# An antibody Fv against a LuxR-type helix-turn-helix protein

The starting design is an antibody Fv set against the N-terminal helix of an HTH luxR-type domain-containing protein from an Acidobacteriota bacterium. All structures here are modelled, so every effect on binding is predicted rather than measured.

Target: MQALSQREYQVAQLVASGHSNRQIAERLVISEQTVKNHVQSIFRKLAISNRVELTIRFQRVKSGRRRTIDRNGRLKRT

Starting design: VH: QVQLVESGPGRVKPSQTLSLTCTVSGDSISNPSYNWNWIRQPAGKELEWIGRIFAIELTNYNPSLKSRVTISVDRSKNEFSLTLNSVTAADTAVYFCGRGDLSGAVAYWGQGTLVTVSS VL: AIQMTQSPSTLSASVGDRVTITCRASQDIDNMLAWYQQKPGKAPKLLIYDASRLQSGVPTRFSGSGSGTEFTLTISSLQPDDFASYYCQQNFDEGTFGRGTKVEIK

In silico complex, binder last:
């Protein structure tokens, strides 16, 4: 997983935040095709198939203070 | 205001492991908009980027140091750390920690800590 | 790995001069280039990010331009506070710094 470049992480974070490829292209001042190429590279490097899997990865980090959710859906904290 | 403070031993013997910690206040290390960097500078020489860790615990390392470097986070203490194995005199430098944004640019730096590698 | 060639290594200038510092990347890095100022014994200070965007609190006499492989930092009218070392950094894949440019009083 340590294979993502800074640019790829930037794109991945924006995808996980709900931005479309066009919105990402505008924000980063790059072509939409370049964004698509980055997304394909991210999916390959992370061994994932779609944006939902990427979003789930970032959702866990955004919840940040939680370590795990048990089988009953309760937050575990220290 | 975000503040970063490096801590660790000022002297490390050759062949040993250098370990430094950056304590972050005023922001969460879990914020996915930021990345956490280590940069060093030998006296009178250029800045050298060591690596960064993203909030999702992905790392990005300088290829020349990659075999010896580990960067990690401790979310409970709001800290991130540098481990550099098998040090030599060439690793003597001022070590900075820094917070980068999504562009990778580092707007917030610690004051730096000198680490001397000597017998 | 992406090589960053920064020039000149040293530059002598007078207050009021227009100063130009160049960084060249060994491959296309889009606009993912930052410029820093560093004074002796201090941490670097971010001046420019994304090649041309001025960091908050940085005087407007500093500007950045370029994309792809060629990048320029310009100081339009050098002030006494600007005698320092300047570094570029690419952030396309890693965080590689240029070797720096020392701006000295003439």
């Amino acid at each position: 997983m340590q294979a993502l470049s800074q640019r790829e992480y930037q794109v991945a974070q924006l995808v996980a935040s709900g931005h479309s490829n066009r919105q990402i292209a505008e924000r980063l001042v790059i072509s939409e095709q370049t964004v698509k190429n980055h997304v394909q590279s991210i999916f390959r490097k992370l061994a994932i198939s779609n944006r939902v899997e990427l979003t789930i990865r970032f959702q866990r980090v955004k919840s940040g203070r939680r370590r795990t959710i048990d089988r009953n859906g309760r937050l575990k904290r220290t | 205001q975000v503040q970063l403070v490096e801590s660790g031993p000022g002297r490390v013997k050759p062949s040993q492991t250098l370990s430094l910690t950056c304590t972050v206040s005023g922001d969460s290390i879990s914020n996915p908009s930021y990345n956490w960097n280590w940069i060093r500078q030998p006296a009178g020489k250029e800045l050298e980027w060591i690596g960064r860790i993203f909030a999702i615990e992905l790392t990005n390392y300088n290829p020349s140091l990659k075999s010896r470097v580990t960067i990690s986070v401790d979310r409970s203490k709001n800290e991130f750390s540098l481990t550099l194995n098998s040090v030599t005199a060439a690793d003597t430098a001022v070590y900075f920690c820094g917070r980068g944004d999504l562009s990778g640019a580092v707007a917030y730096w610690g004051q730096g800590t000198l680490v001397t590698v000597s017998s | 790995a992406i090589q960053m060639t920064q020039s000149p290594s040293t530059l002598s200038a007078s207050v009021g001069d227009r100063v130009t510092i160049t960084c060249r990347a060994s491959q296309d890095i889009d606009n993912m280039l930052a410029w820093y100022q560093q004074k002796p014994g201090k941490a670097p200070k971010l001046l420019i990010y994304d090649a041309s965007r001025l960091q908050s609190g940085v005087p407007t006499r500093f500007s950045g331009s370029g994309s792809g492989t060629e990048f320029t930092l310009t100081i339009s009218s050098l002030q006494p506070d600007d005698f320092a070392s300047y570094y570029c950094q690419q952030n396309f894949d890693e965080g590689t710094f240029g070797r720096g440019t020392k701006v000295e009083i003439k």

Numbering runs sequentially along each chain. HC and LC mark the antibody's heavy and light chains, and residues without a prefix belong to the target.

HC R52 hydrogen-bonds to Q6, while HC F54, HC I56 and HC L102 gather around Y9. The light chain takes R7, with a salt bridge from LC D30 and packing from LC M32 and LC F92. Each round mutates the baseline, the best design so far.

## CDR-H2 and the light-chain loops

Round 1 tries HC A55R, at an alanine that grazes Y9 and V61. Introducing the arginine is predicted to lower binding. The complex cannot be placed reliably, though a long cation may be unwelcome near K62 and R66.

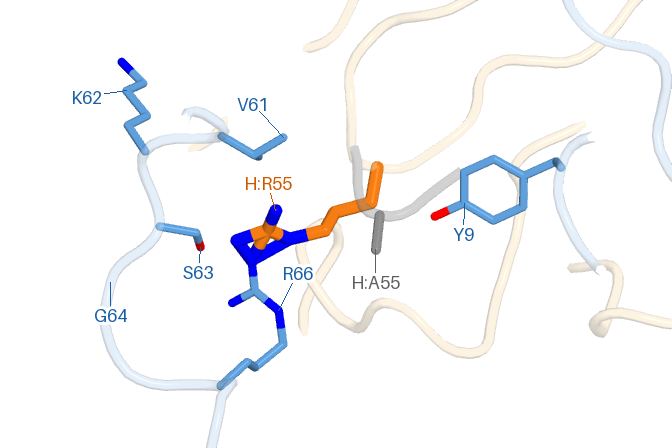
HC A55R near Y9, V61, K62 and R66, with the old side chain gray, the new one orange and target residues blue. In every panel, a dashed line is a polar contact in that particular model; only those that persist from model to model count as bonds in the text.

Round 2 makes HC F54Y/LC F92I. The heavy-chain ring lies against Q6 and Y9, while LC F92 rests on R7 and shares a backbone hydrogen bond with it. The pair compromises predicted affinity. With no dependable structure, neither the added hydroxyl nor the lost ring can be singled out.

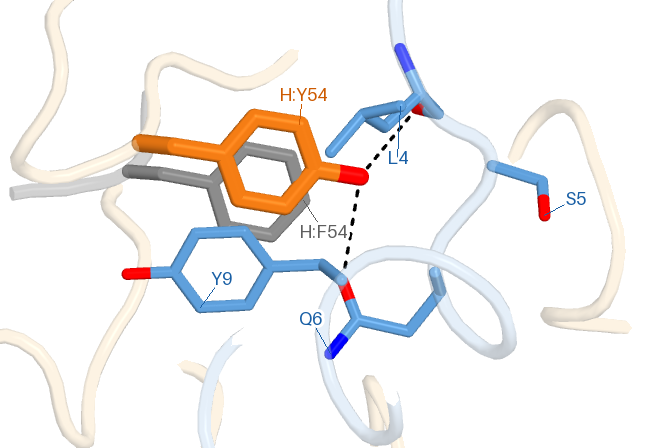
HC F54Y beside Q6 and Y9.

Round 3, HC L58I/LC F92L, changes the leucine against M1 and L4 along with the ring on R7. According to the model, binding decreases. The geometry is uncertain, but both mutations stay hydrophobic, which suggests that shape matters at one site or both.

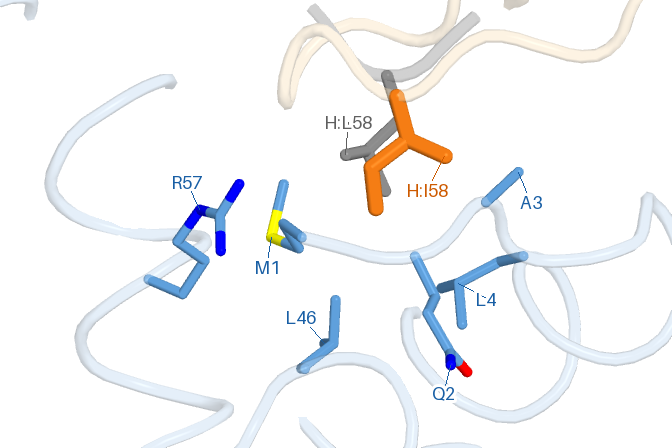
HC L58I near M1, L4 and L46.

Round 4 returns to the alanine bordering Y9 and V61 with HC A55N. Predicted binding stays about level, and the mutation is not kept. Asparagine makes the same glancing contacts, while HC I56 gains R57 and HC L102 loses Q10. This edge apparently accepts a modest neutral residue better than arginine.

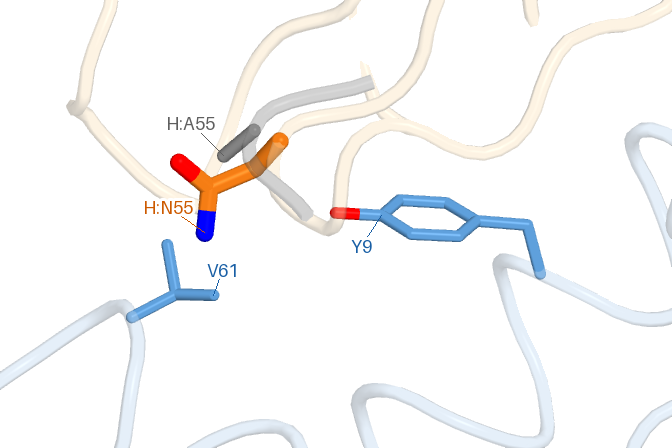
HC A55N beside Y9 and V61.

## Around Q6 and R7

Round 5 makes LC N31V/LC D93E. The asparagine brushes R7 and L28, and the aspartate's backbone hydrogen-bonds to that of Q6. Introducing both is expected to weaken binding. No trustworthy arrangement emerges, so the cause remains open.

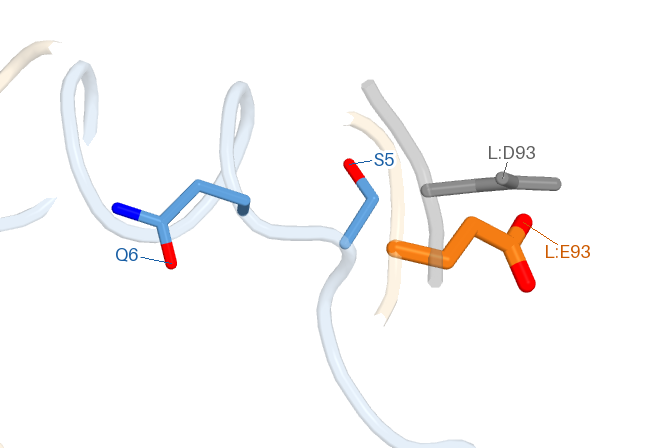
LC D93E beside S5 and Q6.

In round 6, HC T59Q/HC S103H replaces a threonine with no consistent target contact and a serine that skims Q6 and Q10. The mutations reduce computed affinity. Histidine might crowd the helix, but the placement is too uncertain to tell.

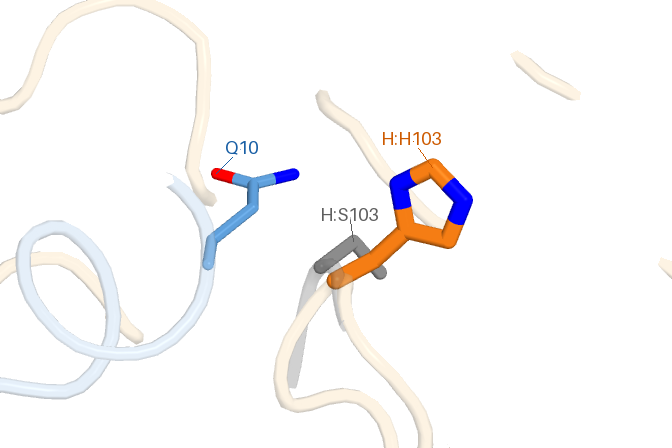
HC S103H next to Q10.

Round 7, HC T59R/LC F92M, changes that same threonine and the phenylalanine on R7. The model has binding decreasing, without a well-defined complex. All three aliphatic replacements of LC F92 have now accompanied losses, hinting that the ring matters, although none was tested alone.

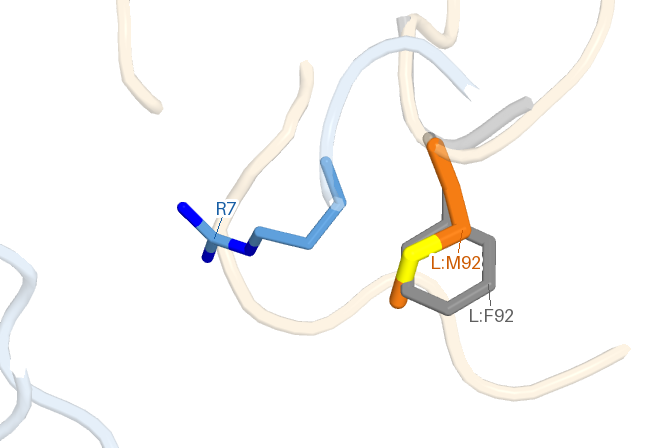
LC F92M against R7.

Round 8 makes LC D30E, lengthening by one methylene the acid that pairs with R7. Predicted binding moves sharply upward, and this becomes the baseline.

The glutamate keeps the salt bridge, lies against I30 and hydrogen-bonds to H38. Its neighbours gain too: LC N31 now hydrogen-bonds to R7, and LC F92 meets H38. Since the charge is unchanged, the likely explanation is reach. The longer side chain can serve both R7 and H38, and may settle the adjacent loops more closely onto the target.

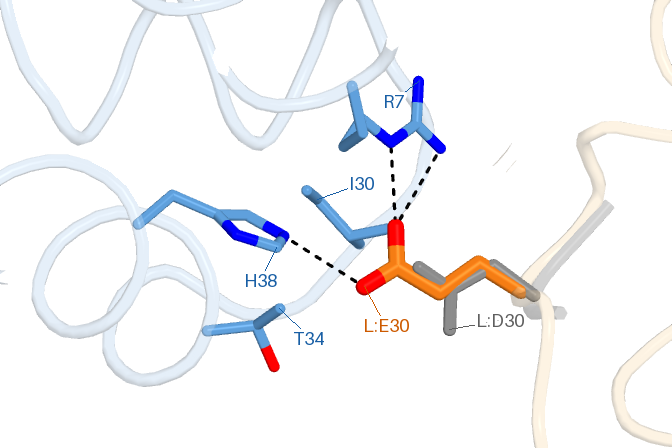
LC D30E among R7, I30, T34 and H38.

Round 9 tries LC D93Y, at the residue whose backbone bonds to Q6. Introducing tyrosine is predicted to lower binding relative to the new baseline. It only brushes S5 and Q6, and the backbone bond is gone. Perhaps the bulky ring disturbs the loop without finding a surface of its own.

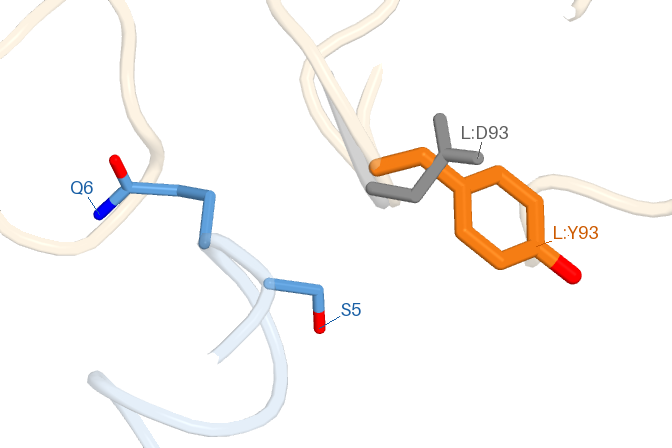
LC D93Y beside S5 and Q6.

## The heavy-chain rim

Round 10 makes HC S30R/HC N60K. The serine lightly contacts V61 and K62, and the asparagine skirts L4, S5 and Q6. Predicted binding shows little net movement, so the baseline stands.

Both new side chains remain marginal, arginine by V61 and G64, lysine by A3 and L4. LC N31 gains a hydrogen bond to the L28 backbone and LC D93 settles against S5. However, hydrogen bonds disappear from HC P32 to Y9, and from HC N35 and LC D93 to Q6. The gains and losses plausibly cancel.

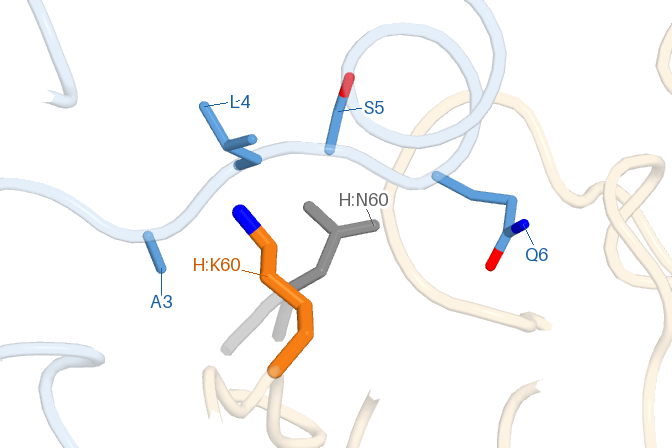
HC N60K near A3, L4, S5 and Q6.

Round 11 makes HC L58Q/HC D101E. In the current baseline the leucine lies against L4 and L46, and the aspartate just reaches Q6. The pair boosts predicted affinity and is carried forward with LC D30E.

HC Q58 fits against A3 and L4 and hydrogen-bonds to the L4 backbone, while HC E101 still hardly meets Q6. Elsewhere HC L102 picks up L14, and LC N31 and LC R53 bond to the backbones of L28 and R27, respectively. LC D93 loses its backbone bond to Q6, which therefore seems dispensable. An amide suits a target loop with available backbone groups, so glutamine offers a plausible explanation, but the two mutations were never separated.

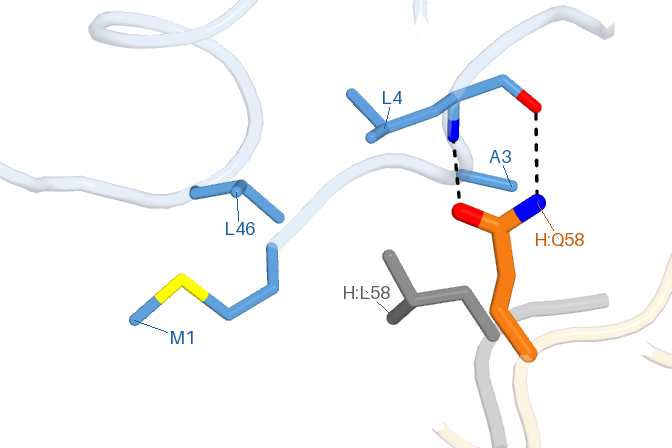
HC L58Q near A3, L4 and L46.

Round 12 tries HC S28A, at a serine with no persistent target contact. According to the model, binding is essentially unaffected, and the mutation is not retained. Alanine makes no steady contact either, so the hydroxyl probably contributes little.

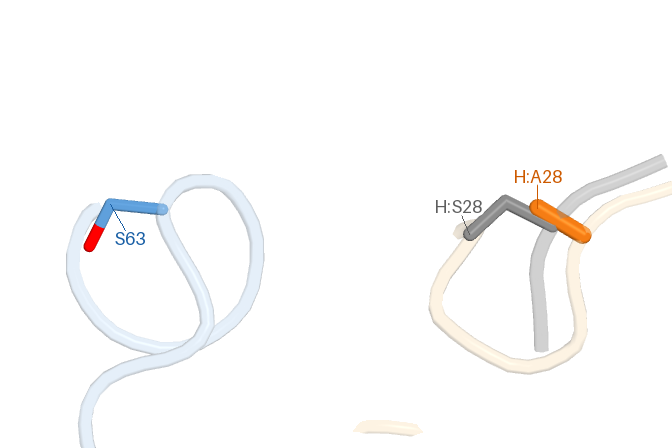
HC S28A with S63 of the target.

## The contacts at L4, R7 and H38

Round 13, HC Q58M/LC E30L, replaces the glutamine bonded to the L4 backbone and the glutamate engaging R7, I30 and H38. Predicted binding falls steeply. No reliable structure results, but neither new side chain can reproduce those polar interactions. That is the likely cost, though each mutation's share is unknown.

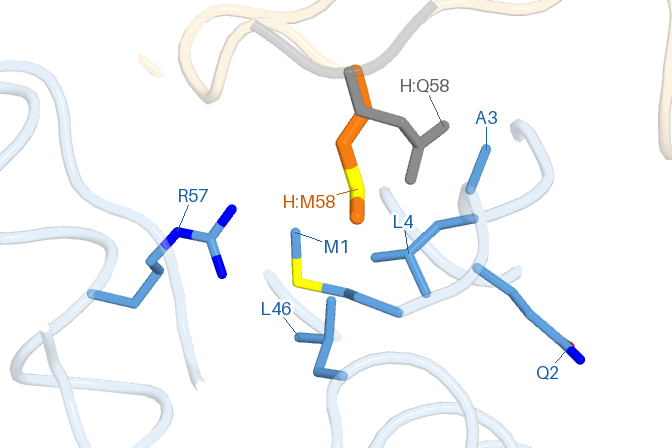
HC Q58M near A3, L4 and L46.

Round 14 makes LC F92Y, where the ring lies against R7 and H38 and the backbone bonds to R7. Introducing tyrosine is expected to leave binding about intact, and the baseline keeps phenylalanine. All those contacts persist, suggesting that the ring does the packing and the hydroxyl adds little.

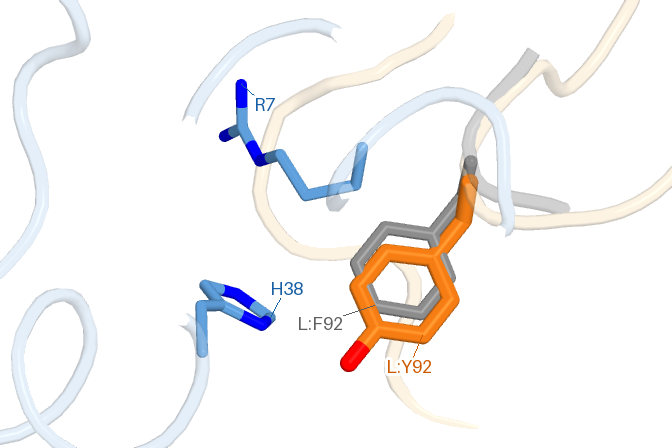
LC F92Y against R7 and H38.

Round 15, LC F92D/LC D93N, changes that same ring and the aspartate now resting on S5. The mutations compromise predicted affinity. LC D92 hydrogen-bonds to S5 and the backbones of Q6 and R7, but the packing against R7 and H38 is lost, and LC N93 only grazes S5. The new bonds seemingly cannot replace that packing, although either mutation could contribute.

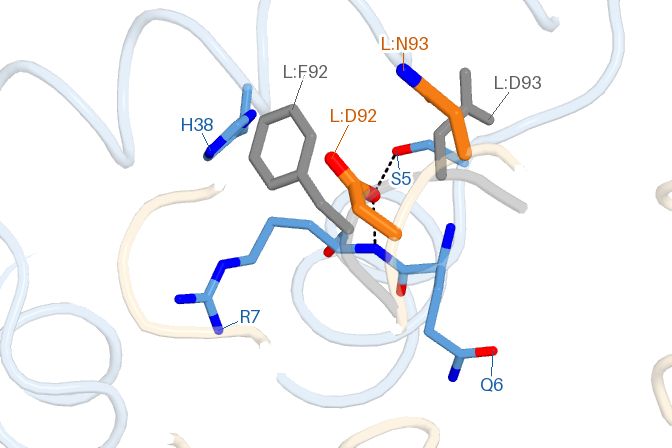
LC F92D/LC D93N beside S5, Q6, R7 and H38.

## The interface as a whole

The best design is that of round 11, carrying HC L58Q/HC D101E/LC D30E. It is predicted to bind far better than the start, with moderate confidence in the modelled interface.

Final design: VH: QVQLVESGPGRVKPSQTLSLTCTVSGDSISNPSYNWNWIRQPAGKELEWIGRIFAIEQTNYNPSLKSRVTISVDRSKNEFSLTLNSVTAADTAVYFCGRGELSGAVAYWGQGTLVTVSS VL: AIQMTQSPSTLSASVGDRVTITCRASQDIENMLAWYQQKPGKAPKLLIYDASRLQSGVPTRFSGSGSGTEFTLTISSLQPDDFASYYCQQNFDEGTFGRGTKVEIK

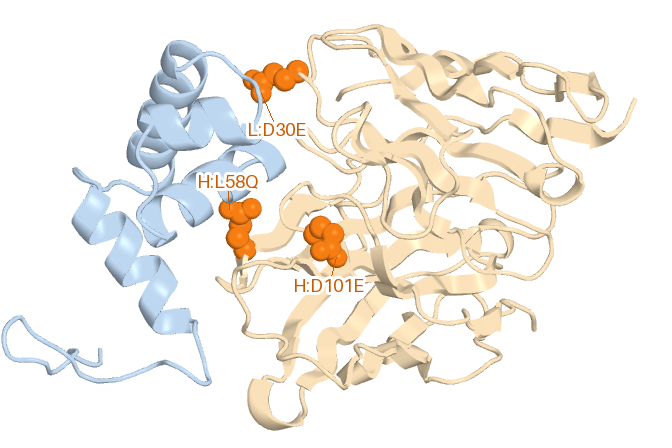
The final complex, with the target pale blue, the binder pale orange and side chains that differ from the start as orange spheres.

The predictions favor a hydrophobic core around Y9, flanked by polar contacts. HC F54, HC I56 and HC L102 supply that core, with HC R52 bonding to Q6 and LC M32 covering Q6 and R7. Their roles rest on modelled contacts, since none was mutated alone.

The clearest preference is glutamate at LC 30, an acid long enough to span R7 and H38. Beside it, the models favor an aromatic ring at LC 92, either phenylalanine or tyrosine. They also favor glutamine at HC 58, bonding to the L4 backbone, in combination with glutamate at HC 101.

The predictions argue against making LC 30 and HC 58 hydrophobic together, against arginine at HC 55 and against tyrosine at LC 93. Extra bulk or positive charge at the rim brings no predicted gain. The favored changes preserve the central packing and bring a polar group within reach of a specific partner on the target.